Client: My target is a bacterial protein containing an RNA polymerase sigma-70 region 2 domain: MFESYNEIAQKYKKPALKYERSLISLAKKGKKSARDELLYYQIGFLLYRVKNILYPSVLKYYGEDILQECFDLALKKIDTYNLRYRDKKGNLKPVYFRSYIWKGITGVIVSSIKKRKEILFSELSDNYENTI

The starting binder is this nanobody: QVQLVESGGGLVQAGGSLRLSCAASGATFRIQQMTWFRQAPGKEREFVAAVESFDGSTTYLPSVKGRFTISRDNAKNTVYLQMSSLKPEDTAVYYCGGTSLVDSTDPEDYDYWGQGTQVTVSS

A model of the two together, with the target as the first chain:
Amino acid sequence: MFESYNEIAQKYKKPALKYERSLISLAKKGKKSARDELLYYQIGFLLYRVKNILYPSVLKYYGEDILQECFDLALKKIDTYNLRYRDKKGNLKPVYFRSYIWKGITGVIVSSIKKRKEILFSELSDNYENTI
Amino acid sequence: QVQLVESGGGLVQAGGSLRLSCAASGATFRIQQMTWFRQAPGKEREFVAAVESFDGSTTYLPSVKGRFTISRDNAKNTVYLQMSSLKPEDTAVYYCGGTSLVDSTDPEDYDYWGQGTQVTVSS
């Protein structure tokens, strides 16, 4: 199911913010090893999100497919991450990559549930959809 | 839709203890970090303590570190603030906030707020 991902997640735990931002900078310039390492640091977070949001039945049958969709979004978000982001007061505000992609990841997982809704009974789906 | 409800505030003598609770309900998966803020009359909301939902890591306002402890009960979707060695300057309305950010101490980064619970520390 997720055994190889769990191994990577144990090895690649939350890095120092400056180091993560250096990986983002290199990945934006096209360095594939930096892009891969950056994504490895997200695997534990993405597994947590998928497991925490999906119903057990959806997780069982579609969890790996949905996780791949999350990776695809994360890859796209590297290009849009703003290394010079400033808060409303104009101060430079570096953020972890997982904070930047959080809402997008939620959207991917929720949309994937809706696509696969035919497996879920209406009462469970109604409650879940109302909380989203 | 996320709802946050604080409880546990009250009047306590200096040196005393209180435990605040923040119960979260609804779409709680939208919250990456739960945070306690406080606001004294005429002052801005001040960050107190935060706990991240993914890895349980905590962050504290330096003036409360060692006196306050934030914790989370995953089964109850509830975050606690155990306050010890209370001082009159801890008097404030304490608010529970929820955000999708990590390590944020800025109230404007928070999408969800509770109603607040009053803590009053008498000398």

How does it sit?

Consultant: All structures here are computed rather than measured, as is every verdict on binding. Numbering runs sequentially along each chain, without an antibody scheme.

In CDR1, the binder's Phe29 rests against target Ile53 and Thr106, while Arg30 and Gln32 meet target Trp102. In CDR2, Phe54 nestles among target Gly44, Phe45, Tyr48 and Arg98. CDR3 runs past target Tyr96, Ser99 and Trp102. Acidic binder residues pair with target Lys14, Lys93, Arg98 and Lys103. Each round compares a binder mutation with the template, the best design so far.

Client: Does Gln32→Val leave binding unchanged?

Consultant: No, predicted binding goes down. The glutamine lies against target Trp102, whereas the valine variant cannot be placed with confidence. A short, branched side chain may suit this spot poorly, but that is uncertain.

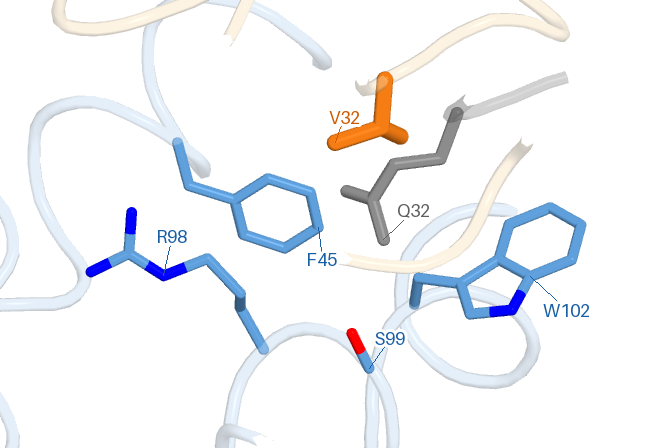
Gln32→Val near target Arg98, Ser99 and Trp102, with the old side chain gray, the new one orange and target residues blue. Each close-up shows one of several predicted models, with close polar atoms joined by dashes; the text counts only contacts that most of the models share.

Client: Is the Phe54→Asn variant predicted to bind more strongly?

Consultant: No, it appears to bind more weakly, and the model finds no reliable arrangement. A small polar amide probably cannot replace the ring's broad contact with target Gly44, Phe45, Tyr48 and Arg98.

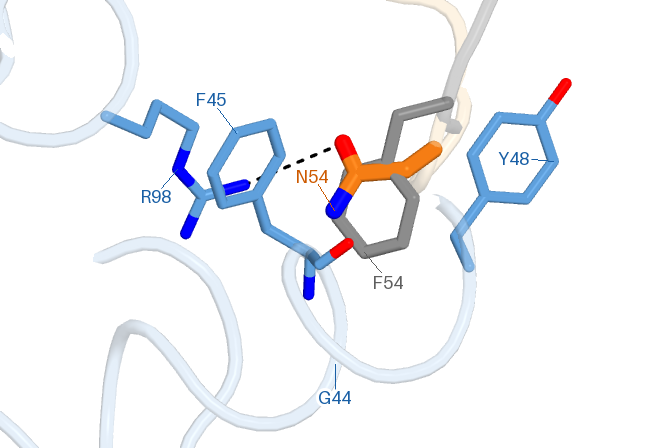
Phe54→Asn with target Gly44, Phe45, Tyr48 and Arg98.

Client: Relative to the template, is Arg30→Ser a tighter or a looser binder?

Consultant: Neither; predicted affinity is about the same. A backbone hydrogen bond with target Trp102 gives way to a glancing contact, apparently at little cost. The template stays.

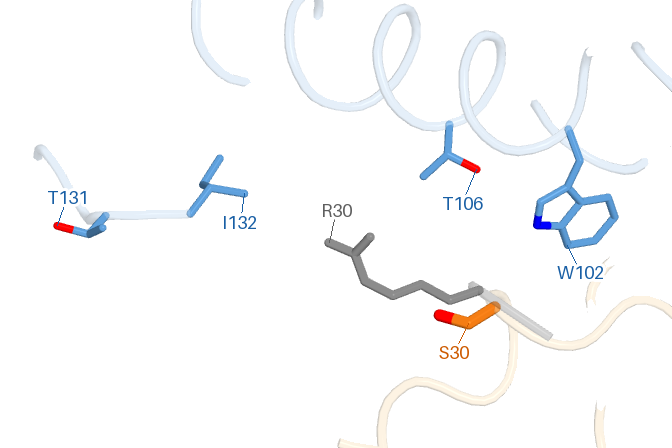
Arg30→Ser with target Trp102 and Thr106.

Client: Does Ser57→Glu, in CDR2, weaken the interaction?

Consultant: No, the modelled interaction tightens. Serine only brushes target Lys14, while the longer, negatively charged glutamate forms a salt bridge with it. That seems to outweigh losing the bridge between binder Glu52 and target Arg98. This variant becomes the template.

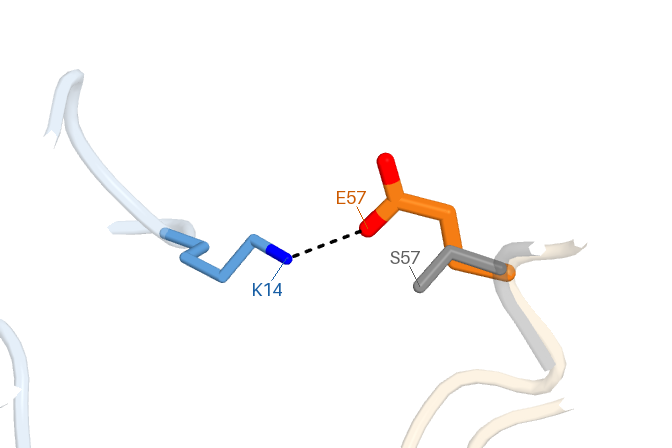
Ser57→Glu with target Lys14.

Client: Does Leu101→Ile, in CDR3, leave binding unchanged?

Consultant: No, predicted binding goes up sharply, and the mutation is carried forward. Both side chains lie against target Ser99, though binder Asp55 regains a salt bridge with target Arg98. Isoleucine branches nearer the backbone and may steady the loop, but the local contacts don't explain so large a gain.

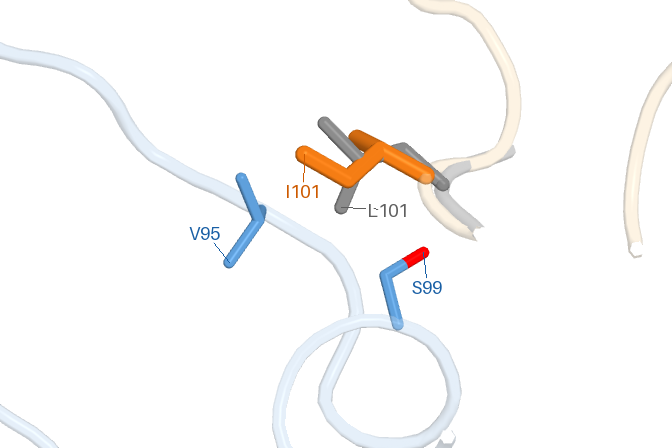
Leu101→Ile with target Val95 and Ser99.

Client: Is Ser100→Gln expected to bind more strongly?

Consultant: No, it appears weaker. Serine sits against target Trp102, and glutamine reaches target Lys103 as well. Binder Val102 gains contact with target Arg98, but binder Asp111 loses its salt bridge to Lys103. The longer side chain may disturb that pairing.

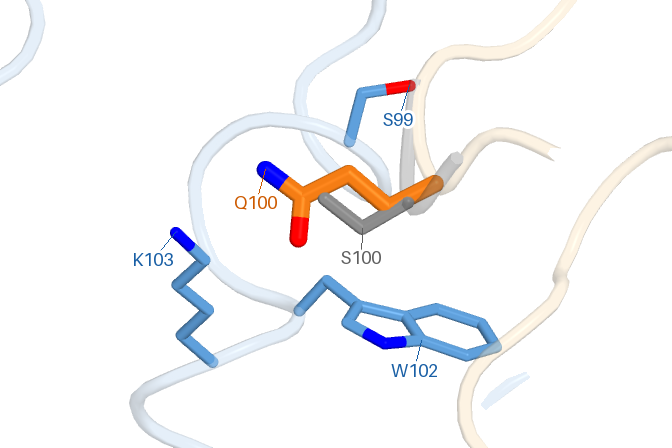
Ser100→Gln with target Ser99, Trp102 and Lys103.

Client: Is Phe54→Leu tighter or looser than the template?

Consultant: Looser, by prediction. Leucine keeps contact with target Gly44, Phe45 and Tyr48 but misses Arg98. Binder Ser53 settles against Tyr48, and the bridge from binder Asp111 to target Lys103 disappears. Hydrophobic character without a flat ring seems insufficient.

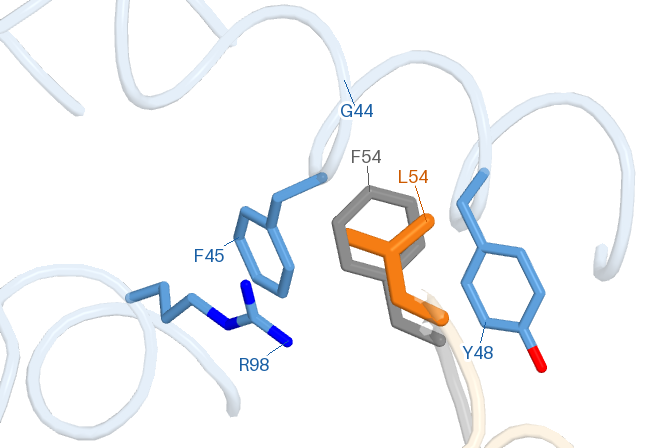
Phe54→Leu with target Gly44, Phe45, Tyr48 and Arg98.

Client: Does Phe29→Leu weaken the interaction?

Consultant: Yes, the computed interaction is much weaker. Leucine keeps target Ile53 and the backbone hydrogen bond to Arg49, but trades Thr106 and Val110 for Ile132 and a backbone bond to Trp102. Binder Arg30 loses its own bond to Trp102, and binder Asp111 its salt bridge. The larger ring probably spans this helical patch better.

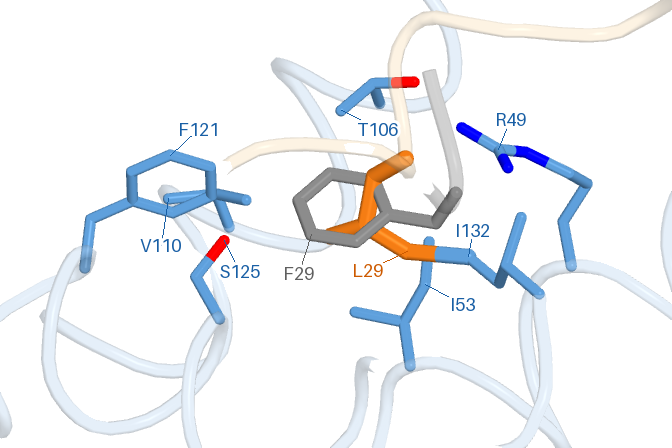
Phe29→Leu with target Arg49, Ile53, Thr106, Val110 and Ile132.

Client: Does Arg30→Asn leave binding unchanged?

Consultant: No, predicted binding falls. Asparagine leans on target Trp102 and hydrogen-bonds to Thr106, replacing the backbone bond with Trp102. Serine also gave up that bond without a penalty, so its loss alone is no explanation.

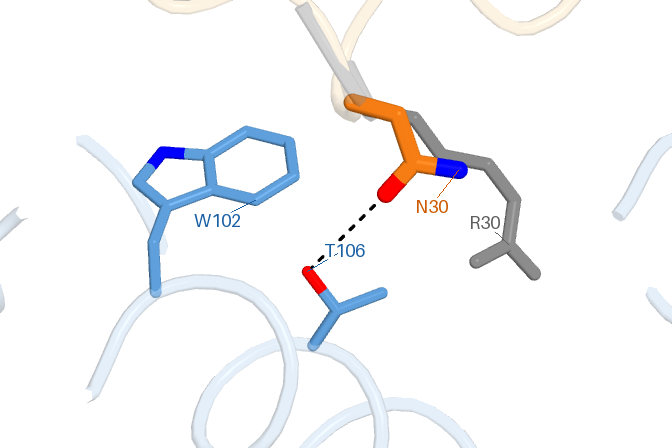
Arg30→Asn with target Trp102 and Thr106.

Client: Is Asp109→Thr, in CDR3, predicted to bind more strongly?

Consultant: No, it appears to bind more weakly. Aspartate forms a salt bridge with Lys93 on a target loop, while neutral threonine makes no lasting contact. The charge is probably what counts.

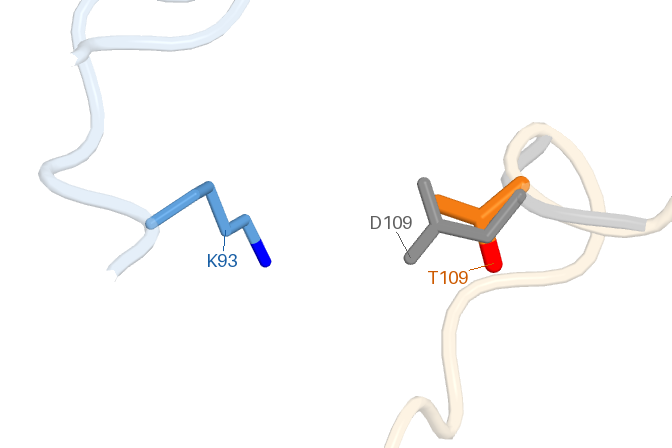
Asp109→Thr with target Lys93.

Client: Is Val102→Ala a tighter or a looser binder?

Consultant: Tighter in the predictions, so it becomes the template. Alanine keeps the backbone hydrogen bond to target Ser99 but gives up contact with Tyr96, and binder Gln32 loses contact with target Arg98. Those losses don't explain a gain; perhaps a smaller side chain lets CDR3 settle more comfortably.

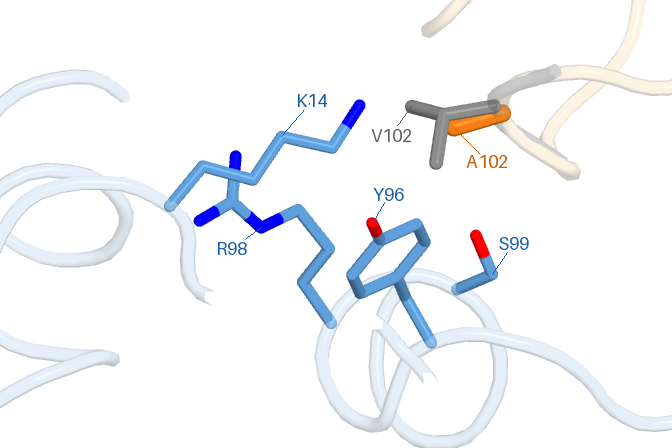
Val102→Ala with target Tyr96, Arg98 and Ser99.

Client: Does Arg30→Gln weaken the interaction?

Consultant: Yes, the predicted loss is large. The backbone hydrogen bond to target Trp102 survives, while a salt bridge between binder Asp106 and target Lys93 goes. Removing arginine's charge is not a sufficient reason, since serine was tolerated on an earlier template. The cause remains unclear.

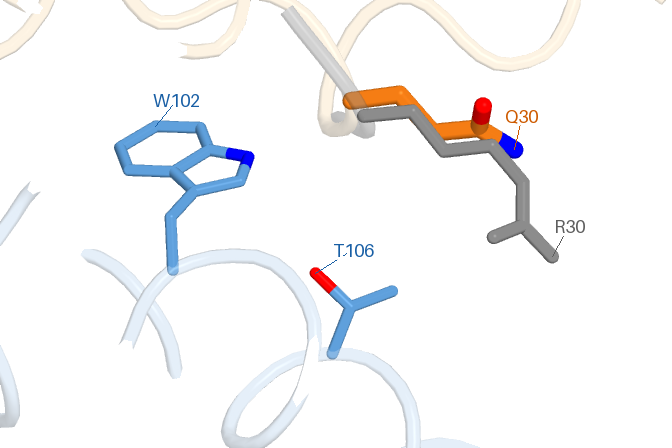
Arg30→Gln with target Trp102 and Thr106.

Client: Does Gln32→Met leave binding unchanged?

Consultant: No, modelled binding drops steeply, and there is no trustworthy placement to compare with glutamine's contact at target Trp102. Methionine is similar in length but, like valine, lacks the amide, which suggests that polarity matters here.

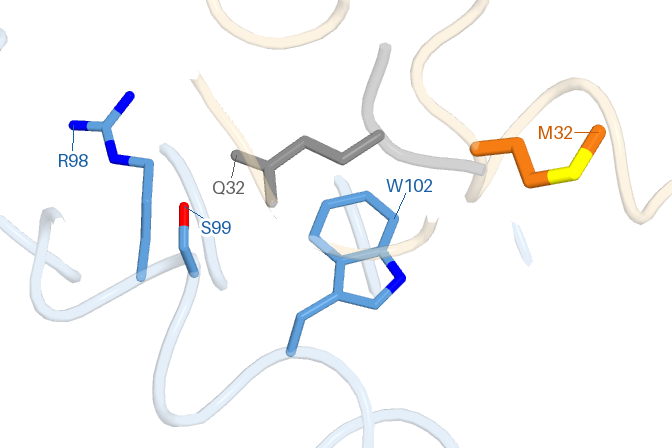
Gln32→Met, with the variant laid onto the earlier design's pose, near target Arg98, Ser99 and Trp102.

Client: Is Asp103→Leu, in CDR3, expected to bind more strongly?

Consultant: No, it appears weaker. Aspartate's salt bridge to target Lys14 is lost, and leucine merely grazes target Lys93 and Pro94. Binder Asp55 takes over from Glu52 at Lys14, while binder Ser53 and Asp106 lose their links to target Tyr48 and Lys93, respectively. Removing this charge seems to unsettle the wider polar network.

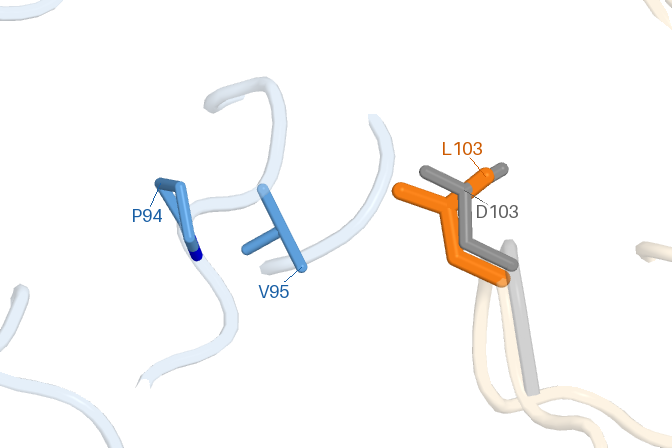
Asp103→Leu, with the old binder laid onto the new pose, near target Pro94 and Val95.

Client: Relative to the template, is Phe54→His tighter or looser?

Consultant: Far looser, as modelled. Histidine still touches target Gly44, Phe45 and Tyr48, and adds a hydrogen bond to the Gly44 backbone. However, binder Ser53 swaps its hydrogen bond with Tyr48 for simple contact, and binder Asp55 and Asp111 lose their salt bridges. A smaller, more polar ring probably fills the site poorly.

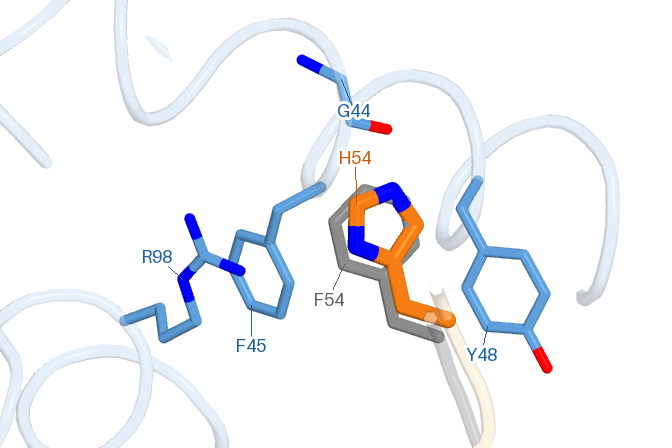
Phe54→His with target Gly44, Phe45, Tyr48 and Arg98.

Client: Does Phe54→Tyr weaken the interaction?

Consultant: No, the predicted interaction is essentially unaffected, and the template stays. Tyrosine keeps the ring's contacts, reaches target Arg98 and hydrogen-bonds to the backbone of target Gly44 and Phe45. The six-membered ring appears to be what matters; the added bonds may only repay the cost of taking a hydroxyl out of water.

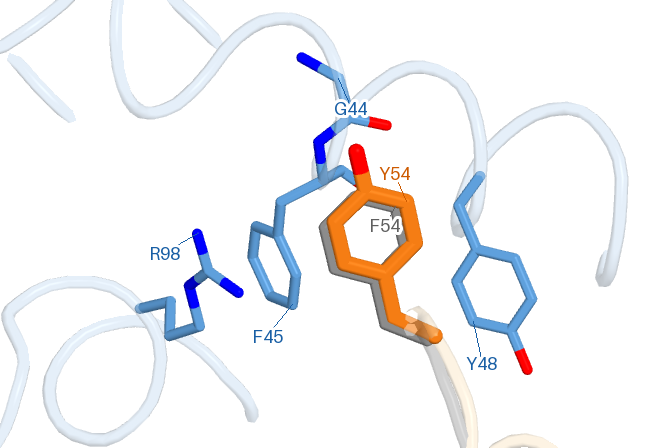
Phe54→Tyr with target Gly44, Phe45, Tyr48 and Arg98.

Client: Does Asp103→Trp leave binding unchanged?

Consultant: No, predicted binding declines and the nanobody shifts position. Tryptophan gives up the bridge to target Lys14 and only skims Lys93. Binder Asp55 again replaces Glu52 at Lys14, and binder Gln32 meets target Ser99, but binder Arg30 and Ser53 lose their hydrogen bonds. As with leucine, hydrophobic bulk seems a poor substitute for the charge.

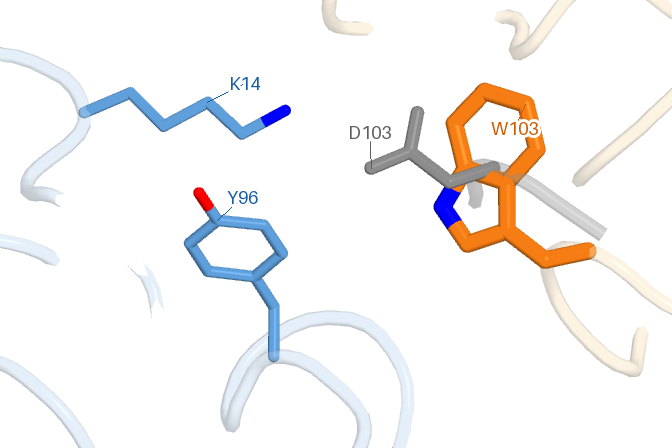
Asp103→Trp with target Lys14 and Tyr96.

Client: Which design is best overall?

Consultant: The one carrying Ser57→Glu + Leu101→Ile + Val102→Ala. It is predicted to bind far better than the start, with a confidently modelled interface.

Its sequence is: QVQLVESGGGLVQAGGSLRLSCAASGATFRIQQMTWFRQAPGKEREFVAAVESFDGETTYLPSVKGRFTISRDNAKNTVYLQMSSLKPEDTAVYYCGGTSIADSTDPEDYDYWGQGTQVTVSS

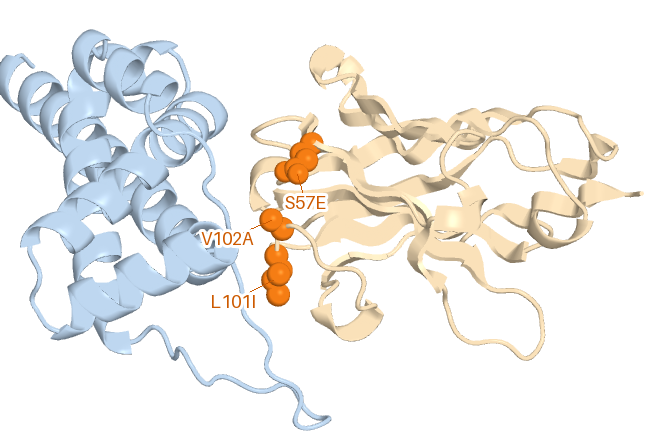
The whole final complex, with the target pale blue, the binder pale orange and side chains that differ from the start as orange spheres.

Client: What does this target want from a binder?

Consultant: The predictions favor aromatic rings against its helices: Phe29 at target Ile53, Thr106 and Val110, and phenylalanine or tyrosine at binder position 54, beside target Gly44, Phe45 and Tyr48. Around target Ser99 and Trp102, they favor Gln32, a small Ser100, branched Ile101 and compact Ala102. Binder position 30 does best with arginine, though serine was comparable earlier.

They also favor acids facing the target's positive charges. Binder Glu57 and Asp103 pair with Lys14, and Asp109 with Lys93. Binder Glu52, Asp55, Asp106, Glu108 and Asp111 form further bridges, though none was mutated.

The changes to avoid, on these predictions, are shrinking either aromatic ring, making position 32 hydrophobic, putting an amide at 30 or 100, and removing the charge at 103 or 109. Extra contacts alone do not ensure better predicted binding, particularly when salt bridges elsewhere are lost.